# Interface mutations in a minibinder against ribonuclease VapC

The target is ribonuclease VapC from Actinomycetota, possibly a single domain of the protein. Its binding site combines a proline-containing loop, an acidic strand edge and a helix bearing both polar and nonpolar side chains.

Target sequence: MAEEPRRALLDTSAVITPPTTQQLGRYADEVAVSVITIAELQYGVTAADDPLEQMRRRQRVQHTLDVFEVLPFDIPTTEYYGALATLVRRGGRNPRARRMDLQMAATAARHGLMLLTRNAGDFAGLDSALTVIDLSQ

Starting binder, 94 residues: GEEEKRRAEKAIAEEALEAFMNLGEREARRETYRVLRRHGVSEHKAARAARRIRLFFRRLAERFRDSGDEEALRERFLDAAQYLLKFMVMRDDD

Structure prediction before any mutation:
């Protein structure tokens, strides 16, 4: 039986500054993004004051939608979000401080994906629920 | 430098597009691999890139299947392939 391709989720930081080809070769045959990342990128488009920067950010949204599978934040994923919030609270932190990061992590956990990020500290304490790969190293 | 890289990325994307528009997917992936190899992309990078290009061609083709807008499909493919090549295939590793 053929082995399933290894699949990973890129968080928003990893879309803005993509993994190196060596990092991708090490961890993932396919990469996906969360609809939450799309939302953050869209927010960034309208937050830009410079028309050229706004155009660049709009192009990034289009490229992201075209190149990557986009995973929804569906009802099963909401259950993972609640469970991850419990882990964050047990670690003494406020899960509401990084809601969108936690929603991306929930998406990764829901689908059994590794999470690739340049801000691994934003996902501290979630080791029992998902593998977080720090791309900044 | 940068102008030569941009020209290579565009050329690879154009050859990949023609392969996927005119050949079966498996053959087009193999042709895309050969094109990448001719441009100096290593075996492992070329194989991964060709597989990724095949996958997003499928998604784009499915998205445009009902409209039949082949020109839109071609344009979107060229942009996506150049993006993938620039940032995820031919980017120098630090």
């Amino acid at each position: 039986m053929a082995e399933e391709p290894r699949r990973a989720l890129l968080d928003t930081s990893a879309v803005i500054t993509p993994p190196t080809t060596q990092q991708l070769g090490r961890y993932a045959d396919e990469v996906a993004v969360s609809v939450i990342t799309i939302a953050e990128l869209q927010y960034g488009v309208t937050a830009a004051d410079d028309p050229l920067e706004q155009m660049r950010r709009r192009q990034r949204v289009q490229h992201t939608l075209d190149v990557f599978e986009v995973l929804p934040f569906d009802i099963p994923t909401t259950e993972y979000y609640g469970a991850l919030a419990t882990l964050v609270r047990r670690g003494g932190r406020n899960p509401r401080a990084r809601r969108m990061d936690l929603q991306m992590a929930a998406t990764a956990a829901r689908h059994g994906l590794m999470l690739l990020t340049r801000n691994a500290g934003d996902f501290a304490g979630l080791d029992s629920a998902l593998t977080v790969i720090d791309l900044s190293q | 430098g940068e102008e030569e890289k941009r020209r290579a990325e565009k050329a690879i994307a154009e050859e990949a597009l023609e392969a996927f528009m005119n050949l079966g997917e498996r053959e087009a992936r193999r042709e895309t691999y050969r094109v990448l190899r001719r441009h100096g992309v290593s075996e492992h990078k070329a194989a991964r890139a060709a597989r990724r290009i095949r996958l997003f061609f499928r998604r784009l083709a499915e998205r445009f299947r009902d409209s039949g807008d082949e020109e839109a499909l071609r344009e979107r493919f060229l942009d996506a392939a150049q993006y993938l090549l620039k940032f995820m295939v031919m980017r120098d590793d630090d």

All structures and outcomes here are computed, and none is confirmed by experiment. Each mutant changes one binder residue and is compared with the baseline, the best design up to that point.

## Contacts around the target's His63, Asp66 and Val67

The first mutation is aspartate 79 to serine, in binder helix 4, where the aspartate grazes target His63. Predicted binding stays put, and the baseline is unchanged. The serine hydrogen-bonds to His63 and binder Arg51 gains a salt bridge to target Glu30, without evident benefit.

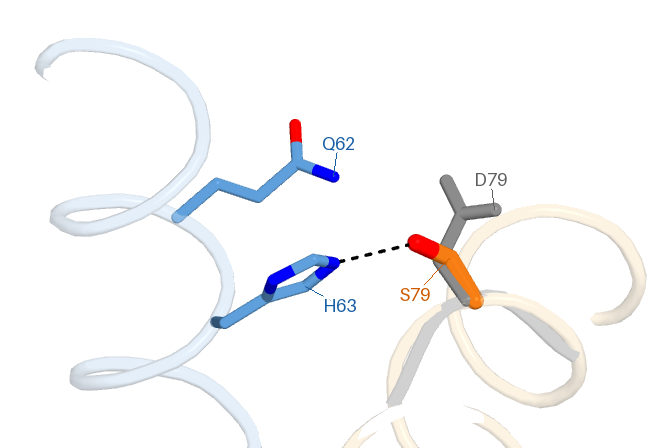
Aspartate 79 to serine, with the old side chain gray, the new one orange, and target Gln62 and His63 blue. Dashes in these pictures mark polar contacts in a single prediction; the text counts only contacts that most of the models share.

Arginine 63 to tryptophan replaces a helix 3 residue that forms a salt bridge with target Asp66. The modelled binder becomes far less sticky, and the mutant is dropped. No reliable pose emerges, plausibly because a bulky neutral ring cannot replace the charge pair.

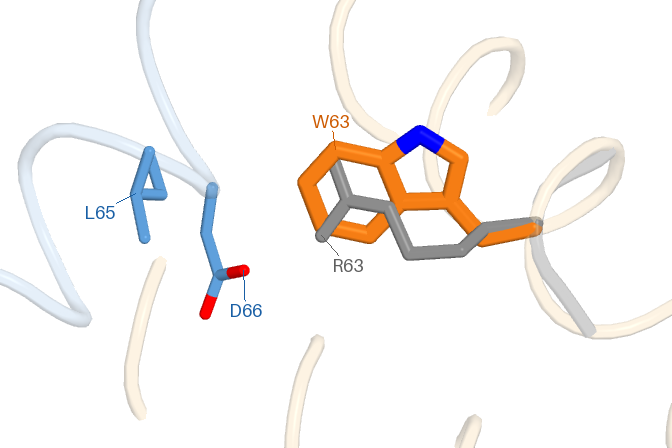
Arginine 63 to tryptophan, overlaid on the earlier design's pose beside target Leu65 and Asp66.

Phenylalanine 56 to isoleucine alters a helix 3 residue resting on target Val67. The computed verdict is a gain, making this the baseline. Isoleucine keeps that contact, binder Tyr83 joins it on Val67, and binder Asp79 hydrogen-bonds to target His63. The smaller side chain may let helix 4 settle closer.

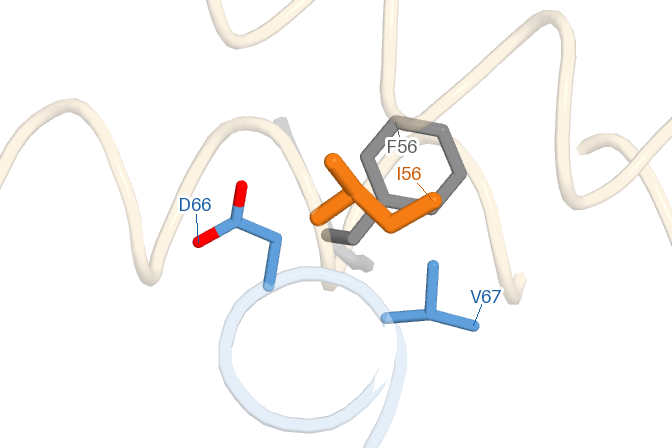
Phenylalanine 56 to isoleucine, near target Asp66 and Val67.

Aspartate 79 to serine recurs on this baseline, where the aspartate lies against target His63 and hydrogen-bonds to it and Gln62. Predicted binding is stronger, and the serine is kept. It retains only the His63 bond, so the contacts do not explain the gain, which apparently depends on the surrounding sequence.

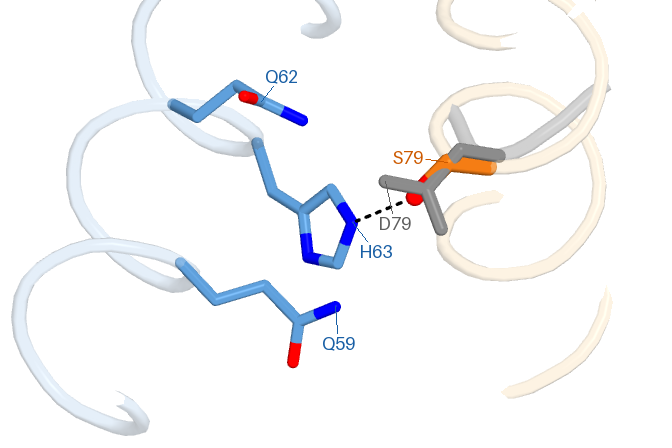
Aspartate 79 to serine, with target Gln59, Gln62 and His63.

Alanine 80 to arginine changes a helix 4 residue that just brushes target His63, Asp66 and Val67. Expected binding falls sharply, and alanine stays. The mutant cannot be placed with confidence, suggesting too little room for arginine despite the nearby negative charge.

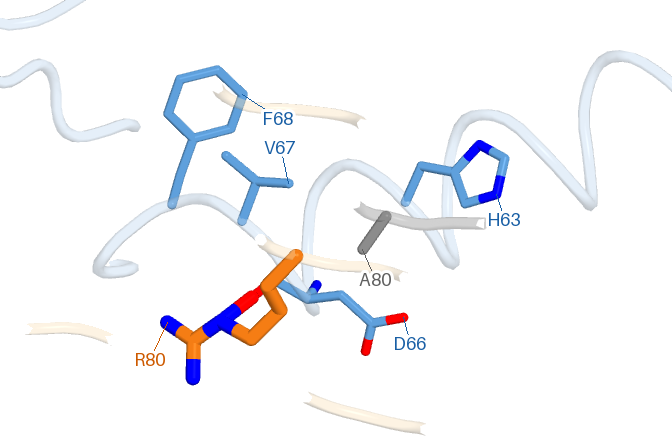
Alanine 80 to arginine, among target His63, Asp66, Val67 and Phe68.

Alanine 80 to lysine affects the same light contacts. It renders the modelled binder much less sticky and is discarded. The pose is again uncertain, and a long, charged side chain is probably hard to bury here.

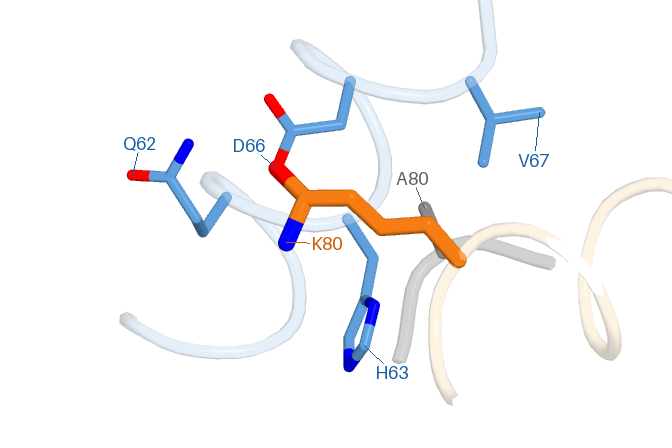
Alanine 80 to lysine, among target Gln62, His63, Asp66 and Val67.

Leucine 60 to lysine replaces a helix 3 residue lying against target Asp66. The prediction is a large loss, so leucine remains. No dependable pose results. Binder Arg63 and Arg76 pair with Asp66 from the start, so another positive charge may add repulsion while sacrificing packing.

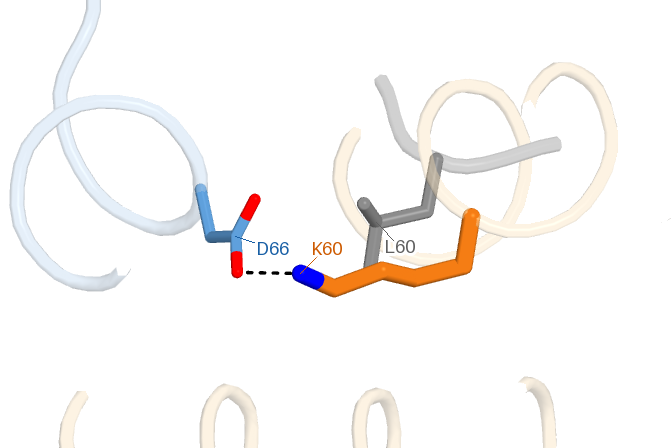
Leucine 60 to lysine, beside target Asp66.

Alanine 80 to valine adds two methyl groups where alanine skims target His63, Asp66 and Val67. Computed binding is far weaker, and the baseline stands. Valine presses on Asp66 and Val67, the pose shifts, and binder Ile56 loses Val67. All three substitutions are consistent with a tight size limit at position 80.

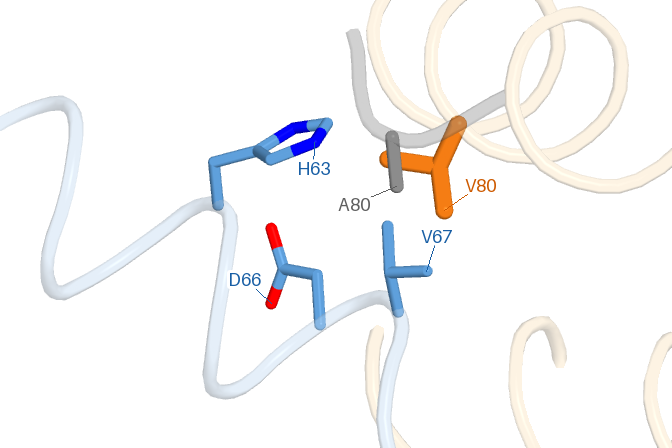
Alanine 80 to valine, facing target His63, Asp66 and Val67.

## Contacts along the target's Pro18 to Glu30 segment

Arginine 48 to tryptophan changes a helix 3 residue in marginal contact with target Gly25, Ala28 and Asp29. Predicted binding rises substantially, and the mutant becomes the baseline. Tryptophan lies against target Thr21 and Leu24 and hydrogen-bonds to the Asp29 backbone. The indole likely suits this spot by offering both a broad nonpolar face and a hydrogen-bond donor.

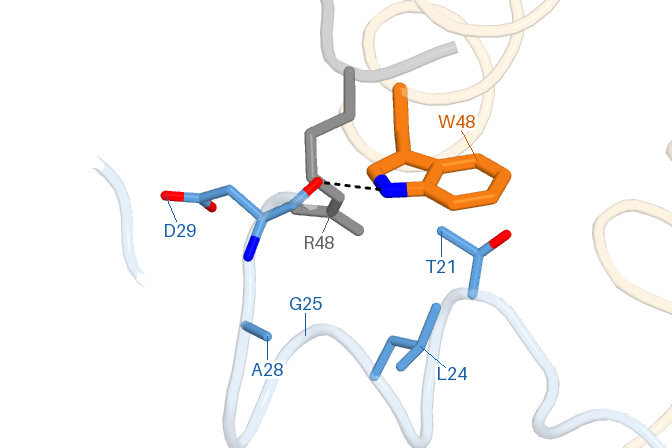
Arginine 48 to tryptophan, with target Thr21, Leu24, Gly25, Ala28 and Asp29.

Valine 89 to asparagine alters a helix 4 residue that scarcely reaches target Thr21. The binder is predicted to be far less sticky, and valine is retained. Asparagine sits against Thr21, while binder Trp48 loses that residue and binder Met88 loses target Pro18. These disruptions may outweigh new packing by binder Phe87.

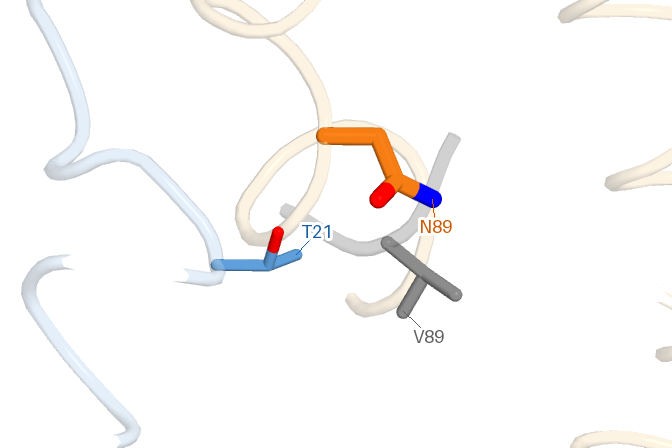
Valine 89 to asparagine, next to target Thr21.

Lysine 45 to leucine replaces a helix 3 residue leaning on target Thr21. The computed result is a large loss, and the mutant is set aside. Leucine also contacts Thr21, but binder Trp48 again loses it, and binder Met88 loses target Pro19. Disturbed packing among these neighbours is a possible cause.

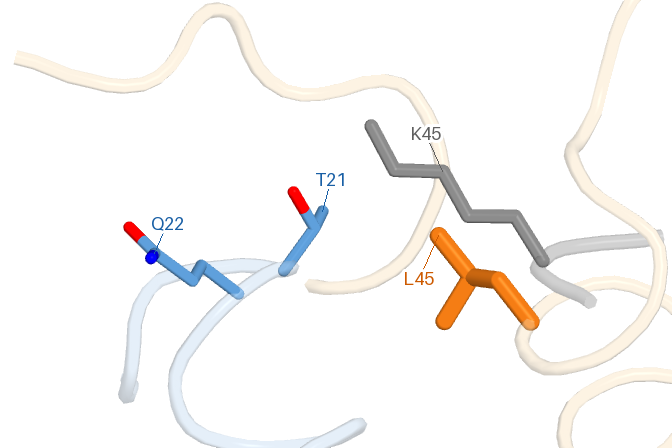
Lysine 45 to leucine, near target Thr21 and Gln22.

Arginine 91 to lysine changes a binder loop residue that hydrogen-bonds to the target's Pro18 backbone, touches Thr20 and sits near the like-charged Arg118. Expected binding is about the same, and arginine stays. Lysine keeps only the Thr20 contact, so reduced repulsion may offset the lost bond.

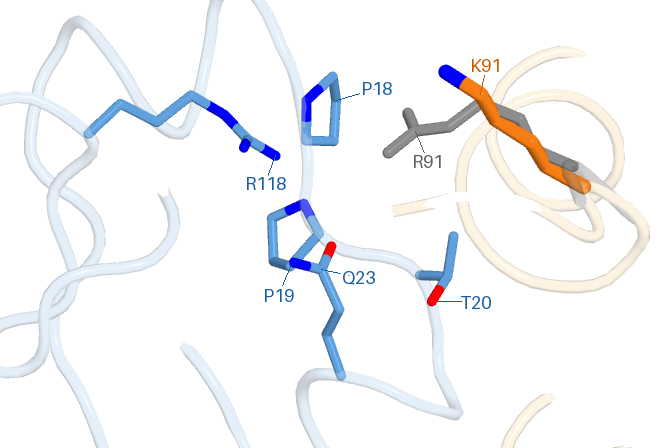
Arginine 91 to lysine, with target Pro18, Thr20 and Arg118.

Arginine 52 to asparagine shortens a helix 3 residue that now only grazes target Asp29 and Glu30. Predicted binding goes up, and the mutation is carried forward. Asparagine hydrogen-bonds to the Asp29 backbone, binder Trp48 and Arg51 settle against Asp29, and Trp48 gains a bond to the target's Ala28 backbone. A short polar side chain seems to allow a closer fit.

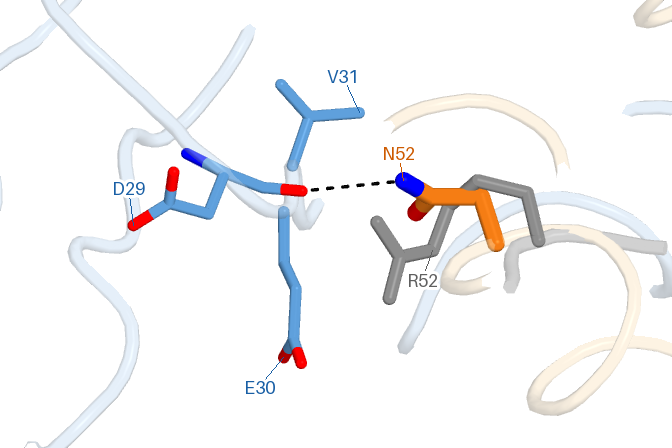
Arginine 52 to asparagine, beside target Asp29, Glu30 and Val31.

## Contacts on and beside the target's Gln62 to Phe68 segment

Isoleucine 56 to alanine trims the side chain resting on target Val67. This leaves the modelled binder less sticky, so isoleucine is kept. Alanine hardly reaches Val67, and binder Arg59 loses its hold on target Asp66. Together with phenylalanine, this suggests that a medium-sized nonpolar residue fits best.

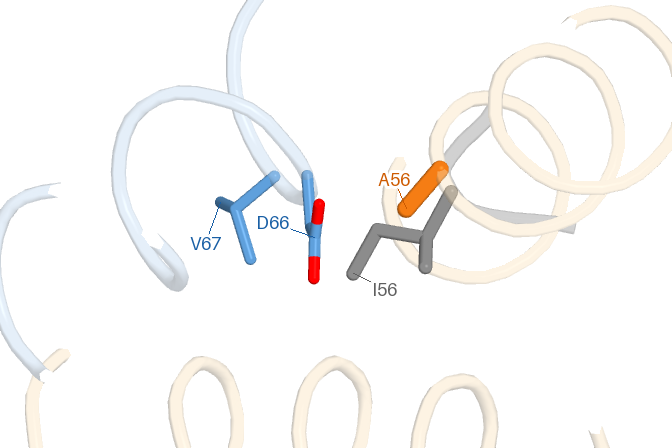
Isoleucine 56 to alanine, near target Asp66 and Val67.

Methionine 88 to glutamate replaces a helix 4 residue nestled against target Pro18, Pro19 and Phe68, with its backbone hydrogen-bonded to target Thr21. The predicted verdict is a loss, and methionine remains. Glutamate preserves the backbone bonds but not the packing, probably because a carboxylate is poorly suited to this nonpolar patch.

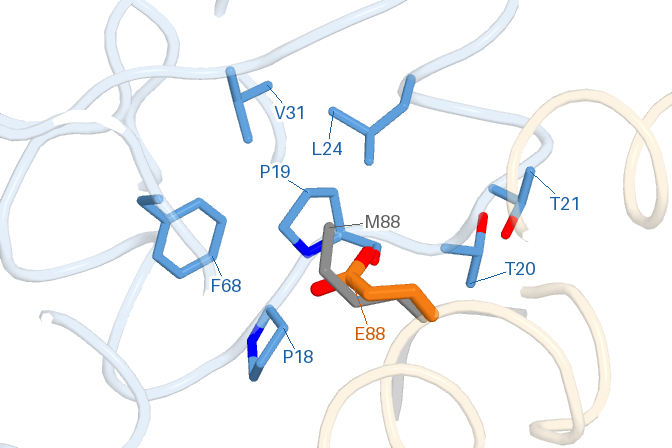
Methionine 88 to glutamate, among target Pro18, Pro19, Thr21 and Phe68.

Serine 79 to aspartate restores the starting residue where serine hydrogen-bonds to target His63. Computed binding is essentially unchanged, and serine stays. Aspartate bonds to both target Gln62 and His63, a reminder that an added hydrogen bond need not help. Serine's advantage appears in only one of three backgrounds.

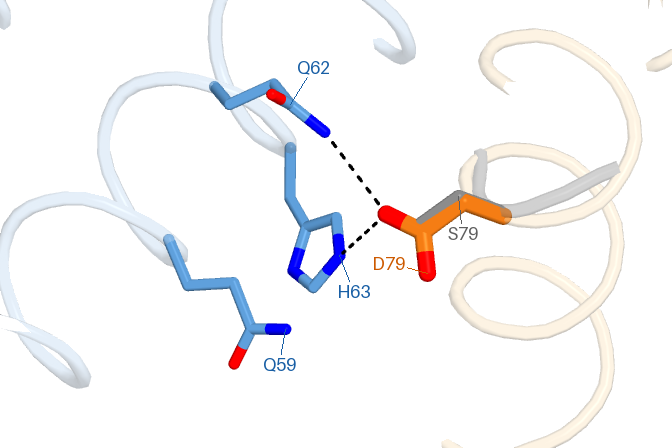
Serine 79 to aspartate, with target Gln59, Gln62 and His63.

Leucine 60 to phenylalanine enlarges a side chain lying against target Asp66. Predicted binding goes down, and leucine is retained. The ring still meets Asp66, but binder Arg59 no longer packs there, and binder Arg63 loses its bond to the target's Leu65 backbone. The extra bulk may displace these arginines.

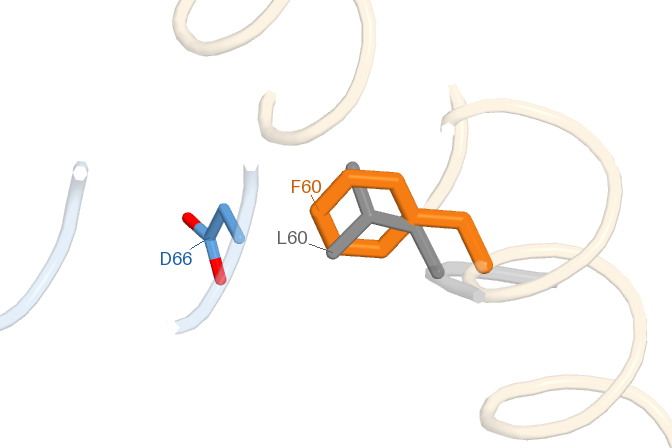
Leucine 60 to phenylalanine, beside target Asp66.

## The whole interface

The best design combines arginine 48 to tryptophan, arginine 52 to asparagine, phenylalanine 56 to isoleucine and aspartate 79 to serine. Its interface is confidently modelled, and its predicted binding is far better than that of the start.

Final sequence: GEEEKRRAEKAIAEEALEAFMNLGEREARRETYRVLRRHGVSEHKAAWAARNIRLIFRRLAERFRDSGDEEALRERFLSAAQYLLKFMVMRDDD

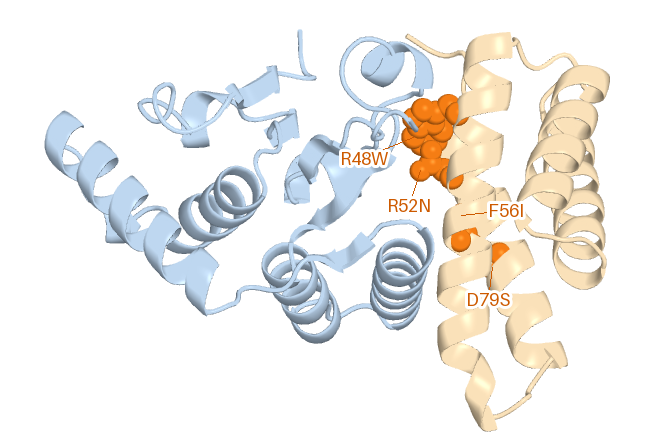
The final complex, with the target pale blue, the binder pale orange and side chains that differ from the start as orange spheres.

Along the target's Pro18 to Glu30 segment, the predictions favor a binder with tryptophan at 48, a short polar residue such as asparagine at 52, and a nonpolar methionine at 88. Around target Asp66 and Val67, they favor medium-sized aliphatic residues at binder positions 56 and 60, a salt-bridging arginine at 63 and a small alanine at 80. Binder Arg51, Leu55, Arg59, Arg76 and Tyr83 also carry the modelled interface, though none is varied here.

Binder position 79 tolerates serine or aspartate, and 91 tolerates arginine or lysine. The predictions disfavor enlarging position 80, shrinking 56 to alanine, placing lysine or phenylalanine at 60, trading the charge at 63 for tryptophan, or putting an acid at 88. They also favor keeping binder Lys45 and Val89, since the replacement tried at each costs Trp48 its packing against target Thr21.